# Side-chain swaps at a minibinder's interface with a bacterial glycosyl transferase

A leucine on one of the target's helices lay at the heart of this binding site, where aromatic and aliphatic side chains of the binder converged on it. The target was a bacterial glycosyl transferase, and the starting design was a helical minibinder of 72 residues. All structures and binding outcomes described here were predicted by computation, and none was measured in an assay.

Target sequence: MGKITFVPVGGLANRMRAVASAVTLAAKTDSELSVVWFQDWALNAPFGRLFKPVDRKIACLRDASRLDYALLDRPRSKNFHFPLLFQKLTFKSCLYERSITPLCNRHFDFERWAKEGGCVYMASYTAFQPYDYAWISRLFVPVEEIMEEVESRCRNFPDKMIGVHIRRTDNLASIRQSPIGLFYQKLDEEIKEDDKVGIYLATDSEEVKQVMKERYGDRIFSSGKQADRSSLEGIREGVADMYTLARTQKVYGSFQSSFSDMAAQIGGAPLEILKL

Starting binder sequence: LDFTKEEFVRAMFENGWQGESREELMRLFKKTMEEYGFSGEELRKAFKEFMHAYDSYMGGSSSSDDDLDDFF

Predicted structure:
């Protein structure tokens, strides 16, 4: 029986995809999976404040302890690469987040690597192999307080809802490649097909909320709270937005948006990325 | 650093370390510490502390400091 120690890295959606890939790897290699969830600048919230505990039959997922920060965090300049000492001693092989995309591009055999290593460590920013989207629903069940907020947001939805995710802060690629005019074009088409359609808007921009409300009026449903990755409440708001988007019948997202992709996976709805 | 050498060793086993020989672990520790710039008395001290913690965890007799110095 092999063992995989896995560290998801990055924002919420990236970590969710990464963990689903790790679960798939562990299942295919008959390995125990231990997932260690770190709080950092990319996502400053513990797992247990966002999601219910993961079924232990799938994985042991835990929030990082003080000792984990010294020994199991990914080695980087902020921690003076100190965890590397422990990891070189403990694991037969380690793969770090910077190497994952190159390995995927070379069609690296992660299953063979984990089997032959027996006791391995991996950190990843992203999915490194295909996974069944059903894993997302099993792994990531929001805490009751968040789901109550999601249900509250959905209470007055009309029968058909279109989800829109627009990211503007700290993402110049999205701003340049996904101008709001593309969203207007698609939303106008949707309204023409069903003039009772509602629009759920998930965005990190108060300006976008304002212009969308001015254009579409009472069709716009959105949160009055601001999501961000630096605070617990901002991150909990991001989870609520994601799971509310998942309740819509189609999602329009911005260029390179893993958030909208995850929402569509959760809800089983079509996703269309709007880009130039 | 907020942990002891005993905590470090226990964490190795809890995270699934399945053991090279004791001698291979000694070589790996020395090599790894040297790669991070440790040498001389600092290295020898860390090595002895690590090996005493390891031997204690395993329930065996500890090597003397002189025996551990002879490894170098």
């Amino acid at each position: 029986m092999g063992k995989i120690t896995f560290v998801p890295v990055g924002g919420l959606a990236n970590r969710m995809r990464a963990v689903a890939s790790a679960v798939t790897l562990a299942a295919k290699t008959d390995s125990e999976l231990s997932v260690v969830w770190f709080q950092d600048w990319a996502l400053n919230a513990p797992f247990g404040r966002l999601f219910k505990p993961v079924d232990r039959k799938i994985a042991c997922l835990r929030d990082a302890s003080r000792l984990d920060y010294a020994l199991l965090d990914r080695p980087r300049s902020k921690n003076f690469h100190f965890p590397l000492l422990f990891q070189k001693l403990t694991f037969k092989s380690c793969l770090y987040e910077r190497s994952i995309t190159p390995l995927c591009n070379r069609h690296f055999d992660f299953e063979r690597w984990a089997k032959e290593g027996g006791c391995v460590y991996m950190a990843s920013y992203t999915a490194f192999q295909p996974y069944d989207y059903a894993w997302i629903s099993r792994l990531f069940v929001p805490v009751e307080e968040i789901m109550e907020e999601v249900e509250s947001r959905c209470r007055n939805f009309p029968d058909k809802m279109i989800g829109v995710h627009i990211r503007r802060t700290d993402n110049l690629a999205s701003i340049r490649q996904s101008p709001i005019g593309l969203f207007y074009q698609k939303l106008d088409e949707e309204i023409k097909e069903d003039d009772k359609v509602g629009i759920y808007l998930a965005t990190d921009s108060e300006e976008v909320k304002q212009v969308m409300k001015e254009r579409y009026g009472d069709r716009i449903f959105s949160s009055g709270k601001q999501a961000d990755r630096s605070s617990l409440e901002g991150i909990r708001e991001g989870v609520a937005d994601m799971y509310t988007l998942a309740r819509t019948q189609k999602v329009y997202g911005s260029f390179q948006s893993s958030f909208s992709d995850m929402a569509a996976q959760i809800g089983g709805a079509p996703l269309e990325i709007l880009k130039l | 650093l907020d942990f002891t050498k005993e905590e470090f060793v226990r964490a190795m086993f809890e995270n699934g370390w399945q053991g090279e020989s004791r001698e291979e672990l000694m070589r790996l520790f020395k090599k790894t510490m040297e790669e991070y710039g440790f040498s001389g008395e600092e290295l020898r001290k860390a090595f002895k502390e690590f090996m005493h913690a390891y031997d204690s965890y395993m329930g065996g007799s500890s090597s003397s400091d002189d025996d551990l110095d002879d490894f170098f």

Each candidate was made from the best design so far, the incumbent, and compared with it.

## The end of helix 1 and the adjoining loop

The first candidate carried Gly16Leu, at a binder loop position that only grazed the target's Lys3 and Cys119. It scored far below the starting design. No reliable bound arrangement emerged, possibly because the loop needed glycine's small size or unusual backbone freedom.

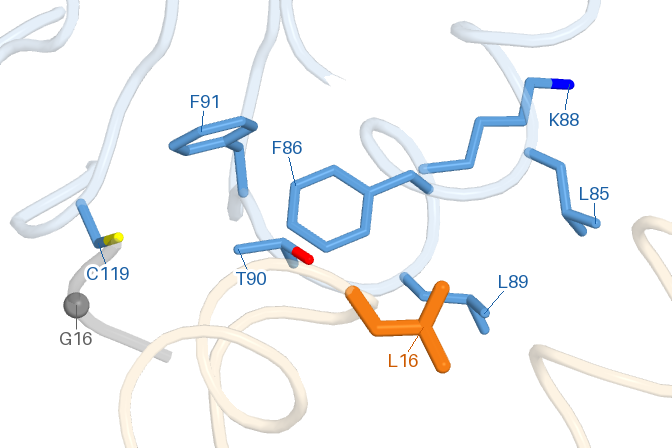
Gly16Leu laid onto the incumbent's pose, with the old side chain gray, the new one orange and target residues, including Phe86, Leu89 and Cys119, blue. The close-ups each come from a single predicted structure, whose polar contacts are dashed; the discussion ignores those that don't recur across predictions.

Asn15Tyr replaced a helix 1 residue that rested against the target's Leu72 and Phe91. Predicted affinity was far lower. The binder could not be placed with confidence, which suggested that a large ring fitted poorly where the compact amide had been.

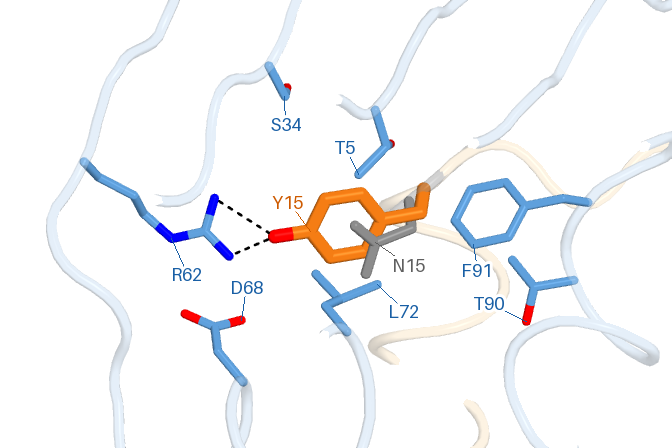
Asn15Tyr with target residues Arg62, Leu72, Thr90 and Phe91.

Gly16Ser put a small polar side chain at the loop position bordering the target's Lys3 and Cys119. This candidate came out far behind in the prediction. The binder adopted a different pose, with Ser16 against the target's Phe86. Since both serine and leucine were costly, the original arrangement probably depended on glycine itself.

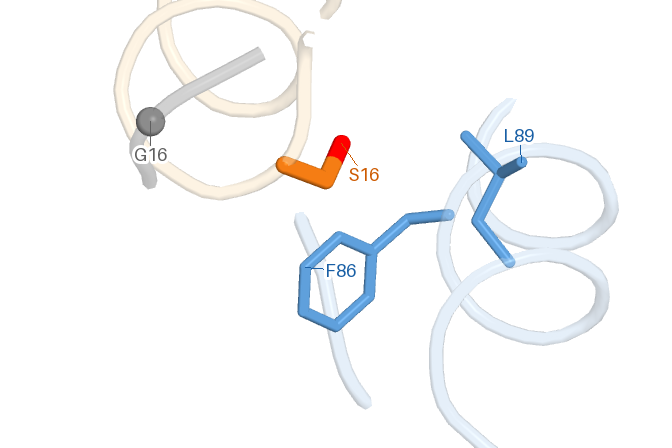
Gly16Ser, with the old binder laid onto the new pose, beside target residues Phe86 and Leu89.

Asn15Phe offered the target's Leu72 and Phe91 a purely hydrophobic ring in place of the amide. It was expected to be a much weaker binder than the incumbent. Its placement was uncertain, as with tyrosine, pointing to ring bulk or loss of the amide more than to tyrosine's hydroxyl.

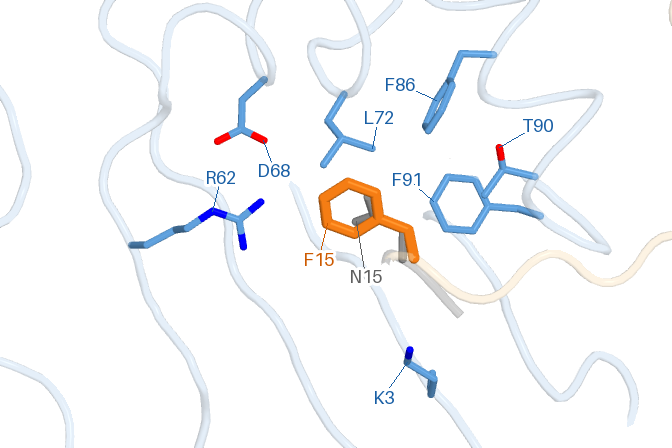
Asn15Phe with target residues Leu72, Phe86, Thr90 and Phe91.

## Helix 2 and the amino terminus

Gln18Trp/Thr32Gln changed a loop glutamine that brushed the target's Met1 and a helix 2 threonine that lay against its Leu85 and Lys88. The pair scored far below the incumbent. It gave no dependable pose, and the effects of the two swaps could not be separated.

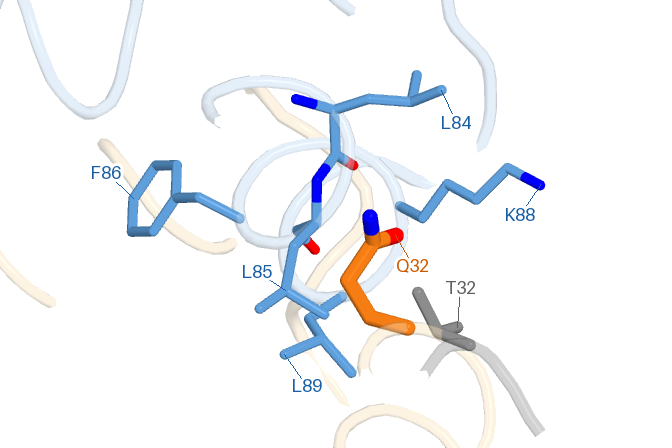
Thr32Gln laid onto the incumbent's pose, near target residues Leu85, Lys88 and Leu89.

Thr32Arg, made alone, replaced the same threonine beside the target's Leu85 and Lys88. Predicted affinity was about the same. Arg32 lay along Lys88 and hydrogen-bonded to its backbone, but the Leu85 contact disappeared, as did the salt bridge from the binder's Glu35 to Lys88. Gains and losses may have cancelled, and the swap was not kept.

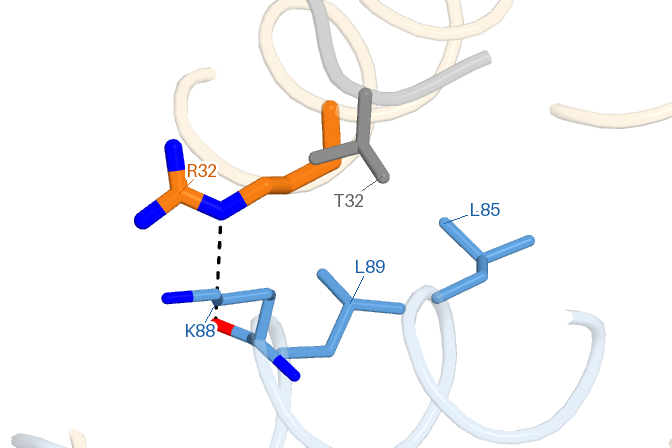
Thr32Arg with target residues Leu85, Lys88 and Leu89.

In Leu1Trp/Glu35Trp, tryptophans replaced the terminal leucine, which touched the target's Phe82, and the glutamate paired with its Lys88. The candidate came out roughly level in the prediction, and the incumbent stayed. Trp1 still met Phe82, while Trp35 gave up the salt bridge and only skimmed the target's Leu84. A new hydrogen bond from the backbone of the binder's Asp2 to the target's Arg66 may have offset that loss.

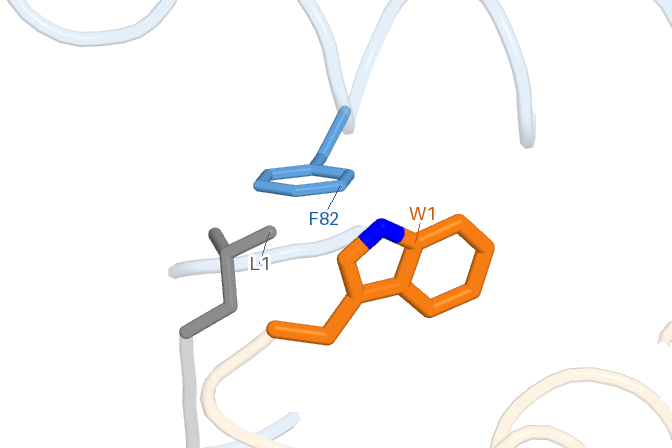
Leu1Trp beside the target's Phe82.

Leu1Tyr exchanged the leucine on the target's Phe82 for a different aromatic residue. Predicted affinity fell far below the incumbent's. No trustworthy pose was found, so contacts could not explain the drop. Size alone seemed an unlikely cause, since the larger tryptophan had been tolerated alongside Glu35Trp.

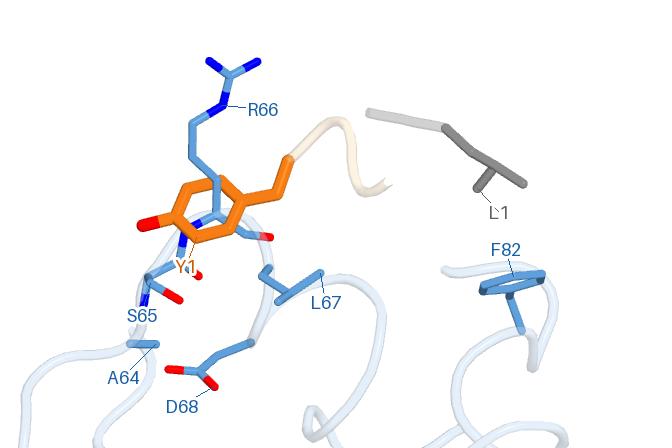
Leu1Tyr laid onto the incumbent's pose, near target residues Arg66, Leu67 and Phe82.

## Around the target's Phe86 and Leu89

Ala11Leu/Asn15Ser enlarged a helix 1 alanine that sat on the target's Phe86 and shortened the asparagine next to its Leu72 and Phe91. A far weaker binder was expected. The modelled complex was unreliable. Crowding at position 11, loss of the amide at position 15, or both could have been responsible.

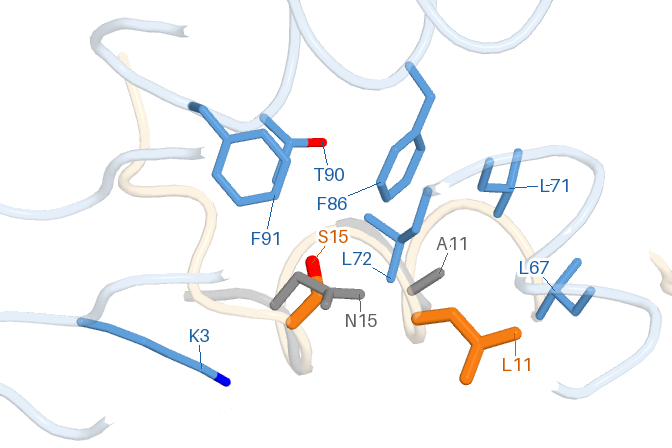
Ala11Leu/Asn15Ser laid onto the incumbent's pose, with target residues Leu71, Leu72, Phe86 and Phe91.

Phe50Trp altered the helix 3 ring that reached the target's Leu89. It scored below the incumbent, which was still the starting design. Trp50 made no lasting contact with the target, perhaps because the larger indole could not sit where the phenyl ring had.

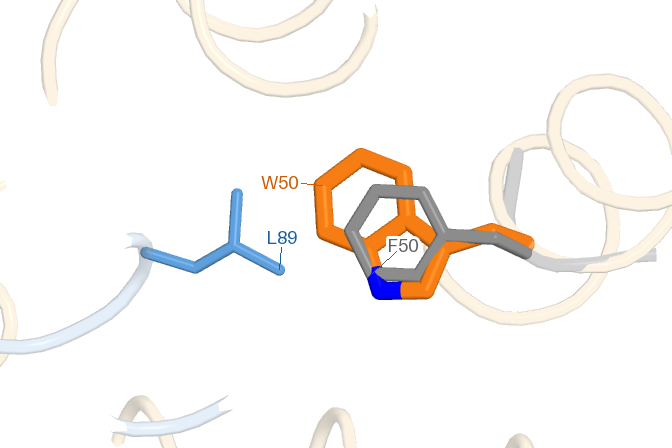
Phe50Trp with the target's Leu89.

Trp17Tyr replaced a binder loop residue that hydrogen-bonded to the backbone of the target's Leu89 and leaned on its Thr90. The candidate came out far ahead in the prediction and became the incumbent. Tyr17 kept the Thr90 contact without that hydrogen bond, so its contacts did not account for the gain. The smaller ring may have let the loop settle more easily against the target.

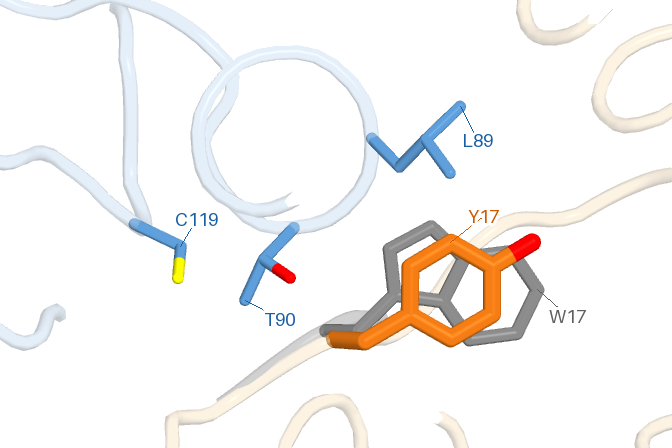
Trp17Tyr with target residues Leu89, Thr90 and Cys119.

## Both ends of helix 1

Lys5Trp, added to the Tyr17 design, changed a lysine that had no persistent contact with the target. Predicted affinity was higher, and the swap was carried forward. Trp5 settled against the target's Phe82 and Leu85. Elsewhere, the binder's Phe3 lost touch with the target's Leu67 and Ala70, and its Met12 with Leu89. Covering hydrophobic surface with a broad ring apparently outweighed those losses.

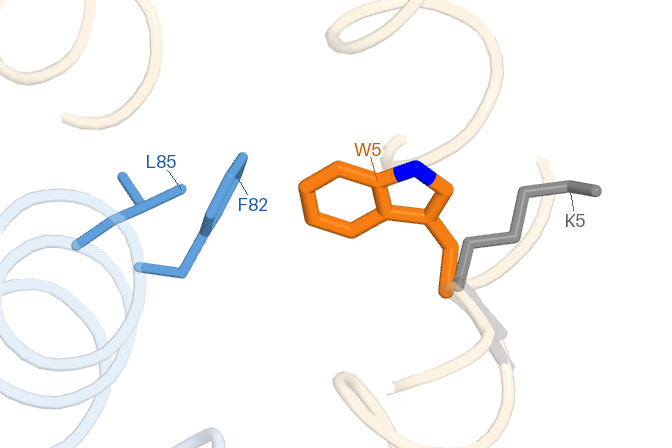
Lys5Trp with target residues Phe82 and Leu85.

Asn15Asp turned the amide beside the target's Leu72 and Phe91 into a carboxylate of nearly the same shape. It scored below the incumbent and was dropped. Asp15 retained Phe91 but not Leu72. The binder's Thr32 also parted from the target's Lys88, while its Tyr36 gained a hydrogen bond to the backbone of the target's His81. The cost of drawing a charge out of water beside hydrophobic residues was a plausible cause.

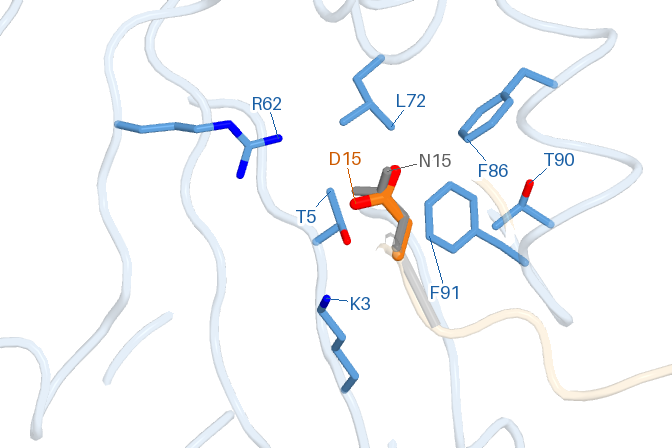
Asn15Asp with target residues Lys3, Arg62, Leu72 and Phe91.

## Helices 2 and 3, opposite the target's Phe80 to Leu89

Leu28Lys/Tyr36Gln made two swaps in helix 2. The leucine had contacted the target's Lys88 and Leu89, and the tyrosine its Phe80, His81 and Leu84. This candidate was expected to be a stronger binder and took over as the incumbent.

Lys28 stayed against Leu89 and hydrogen-bonded to the backbone of Lys88, a dual role suited to lysine's long carbon chain and polar tip. Gln36 no longer reached Phe80, but it stayed against His81 and Leu84 and hydrogen-bonded to both the backbone and side chain of His81. The binder's Leu25 lost its contact with Leu89. Adding hydrogen bonds while retaining much of the packing probably helped, although neither swap was tested alone.

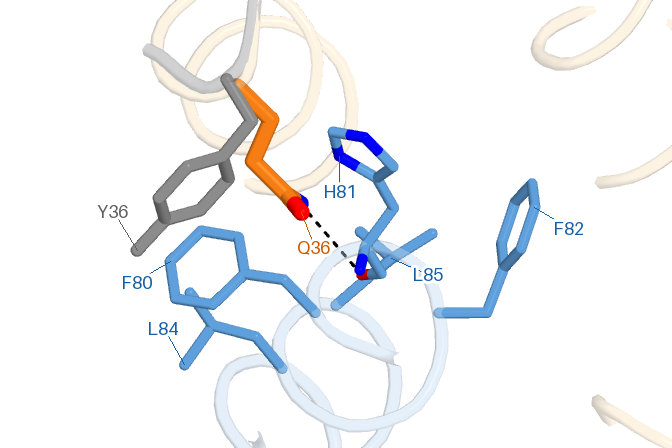
Tyr36Gln with target residues Phe80, His81 and Leu84.

Ala46His placed an imidazole at a helix 3 position that had made no stable contact with the target. Predicted affinity was essentially unchanged, and the swap was not retained. His46 only brushed the target's Phe82, and the salt bridge between the binder's Glu35 and the target's Lys88 was lost. The new ring seemed too peripheral to contribute much.

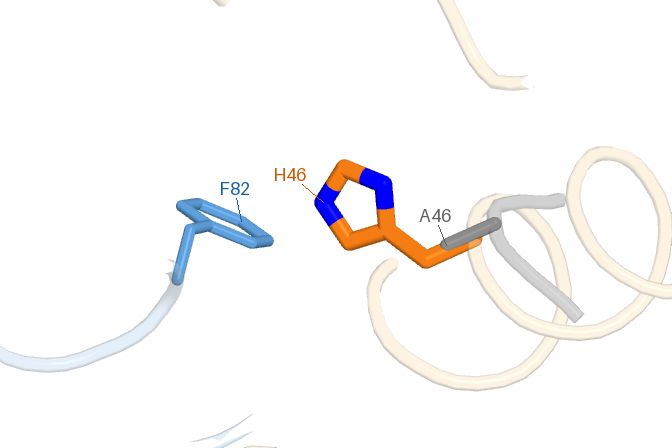
Ala46His with the target's Phe82.

## The whole interface

The best design overall carried Lys5Trp/Trp17Tyr/Leu28Lys/Tyr36Gln. It scored far above the starting design, and its interface was predicted with confidence.

Final binder sequence: LDFTWEEFVRAMFENGYQGESREELMRKFKKTMEEQGFSGEELRKAFKEFMHAYDSYMGGSSSSDDDLDDFF

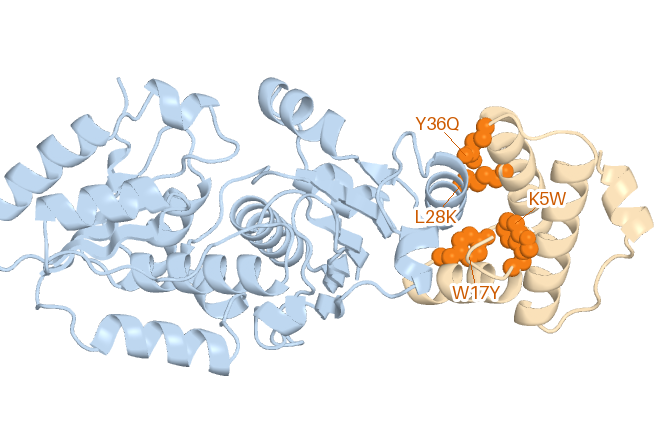
The final complex, with the target pale blue, the binder pale orange and the side chains that differ from the start as orange spheres.

The predictions favored a hydrophobic binder face over the target's Phe82, Leu85, Phe86 and Leu89. It comprised aromatic residues at binder positions 3, 5, 8, 29 and 50, supported by Leu1, Ala11, Met12 and Met33. The preferred ring depended on the position: tryptophan suited position 5, whereas tyrosine at 17 and phenylalanine at 50 each scored above it. At the rim, the predictions favored Lys28 and Gln36 as a pair, polar side chains that could both pack and hydrogen-bond around the target's Lys88 and His81. The salt bridge from the binder's Glu35 appeared less important, since candidates that lost it could still score level.

The predictions also favored keeping glycine at binder position 16 and a compact, neutral asparagine at 15. The swaps to avoid were an added side chain at 16, an aromatic ring or negative charge at 15, tyrosine at 1 and tryptophan at 50.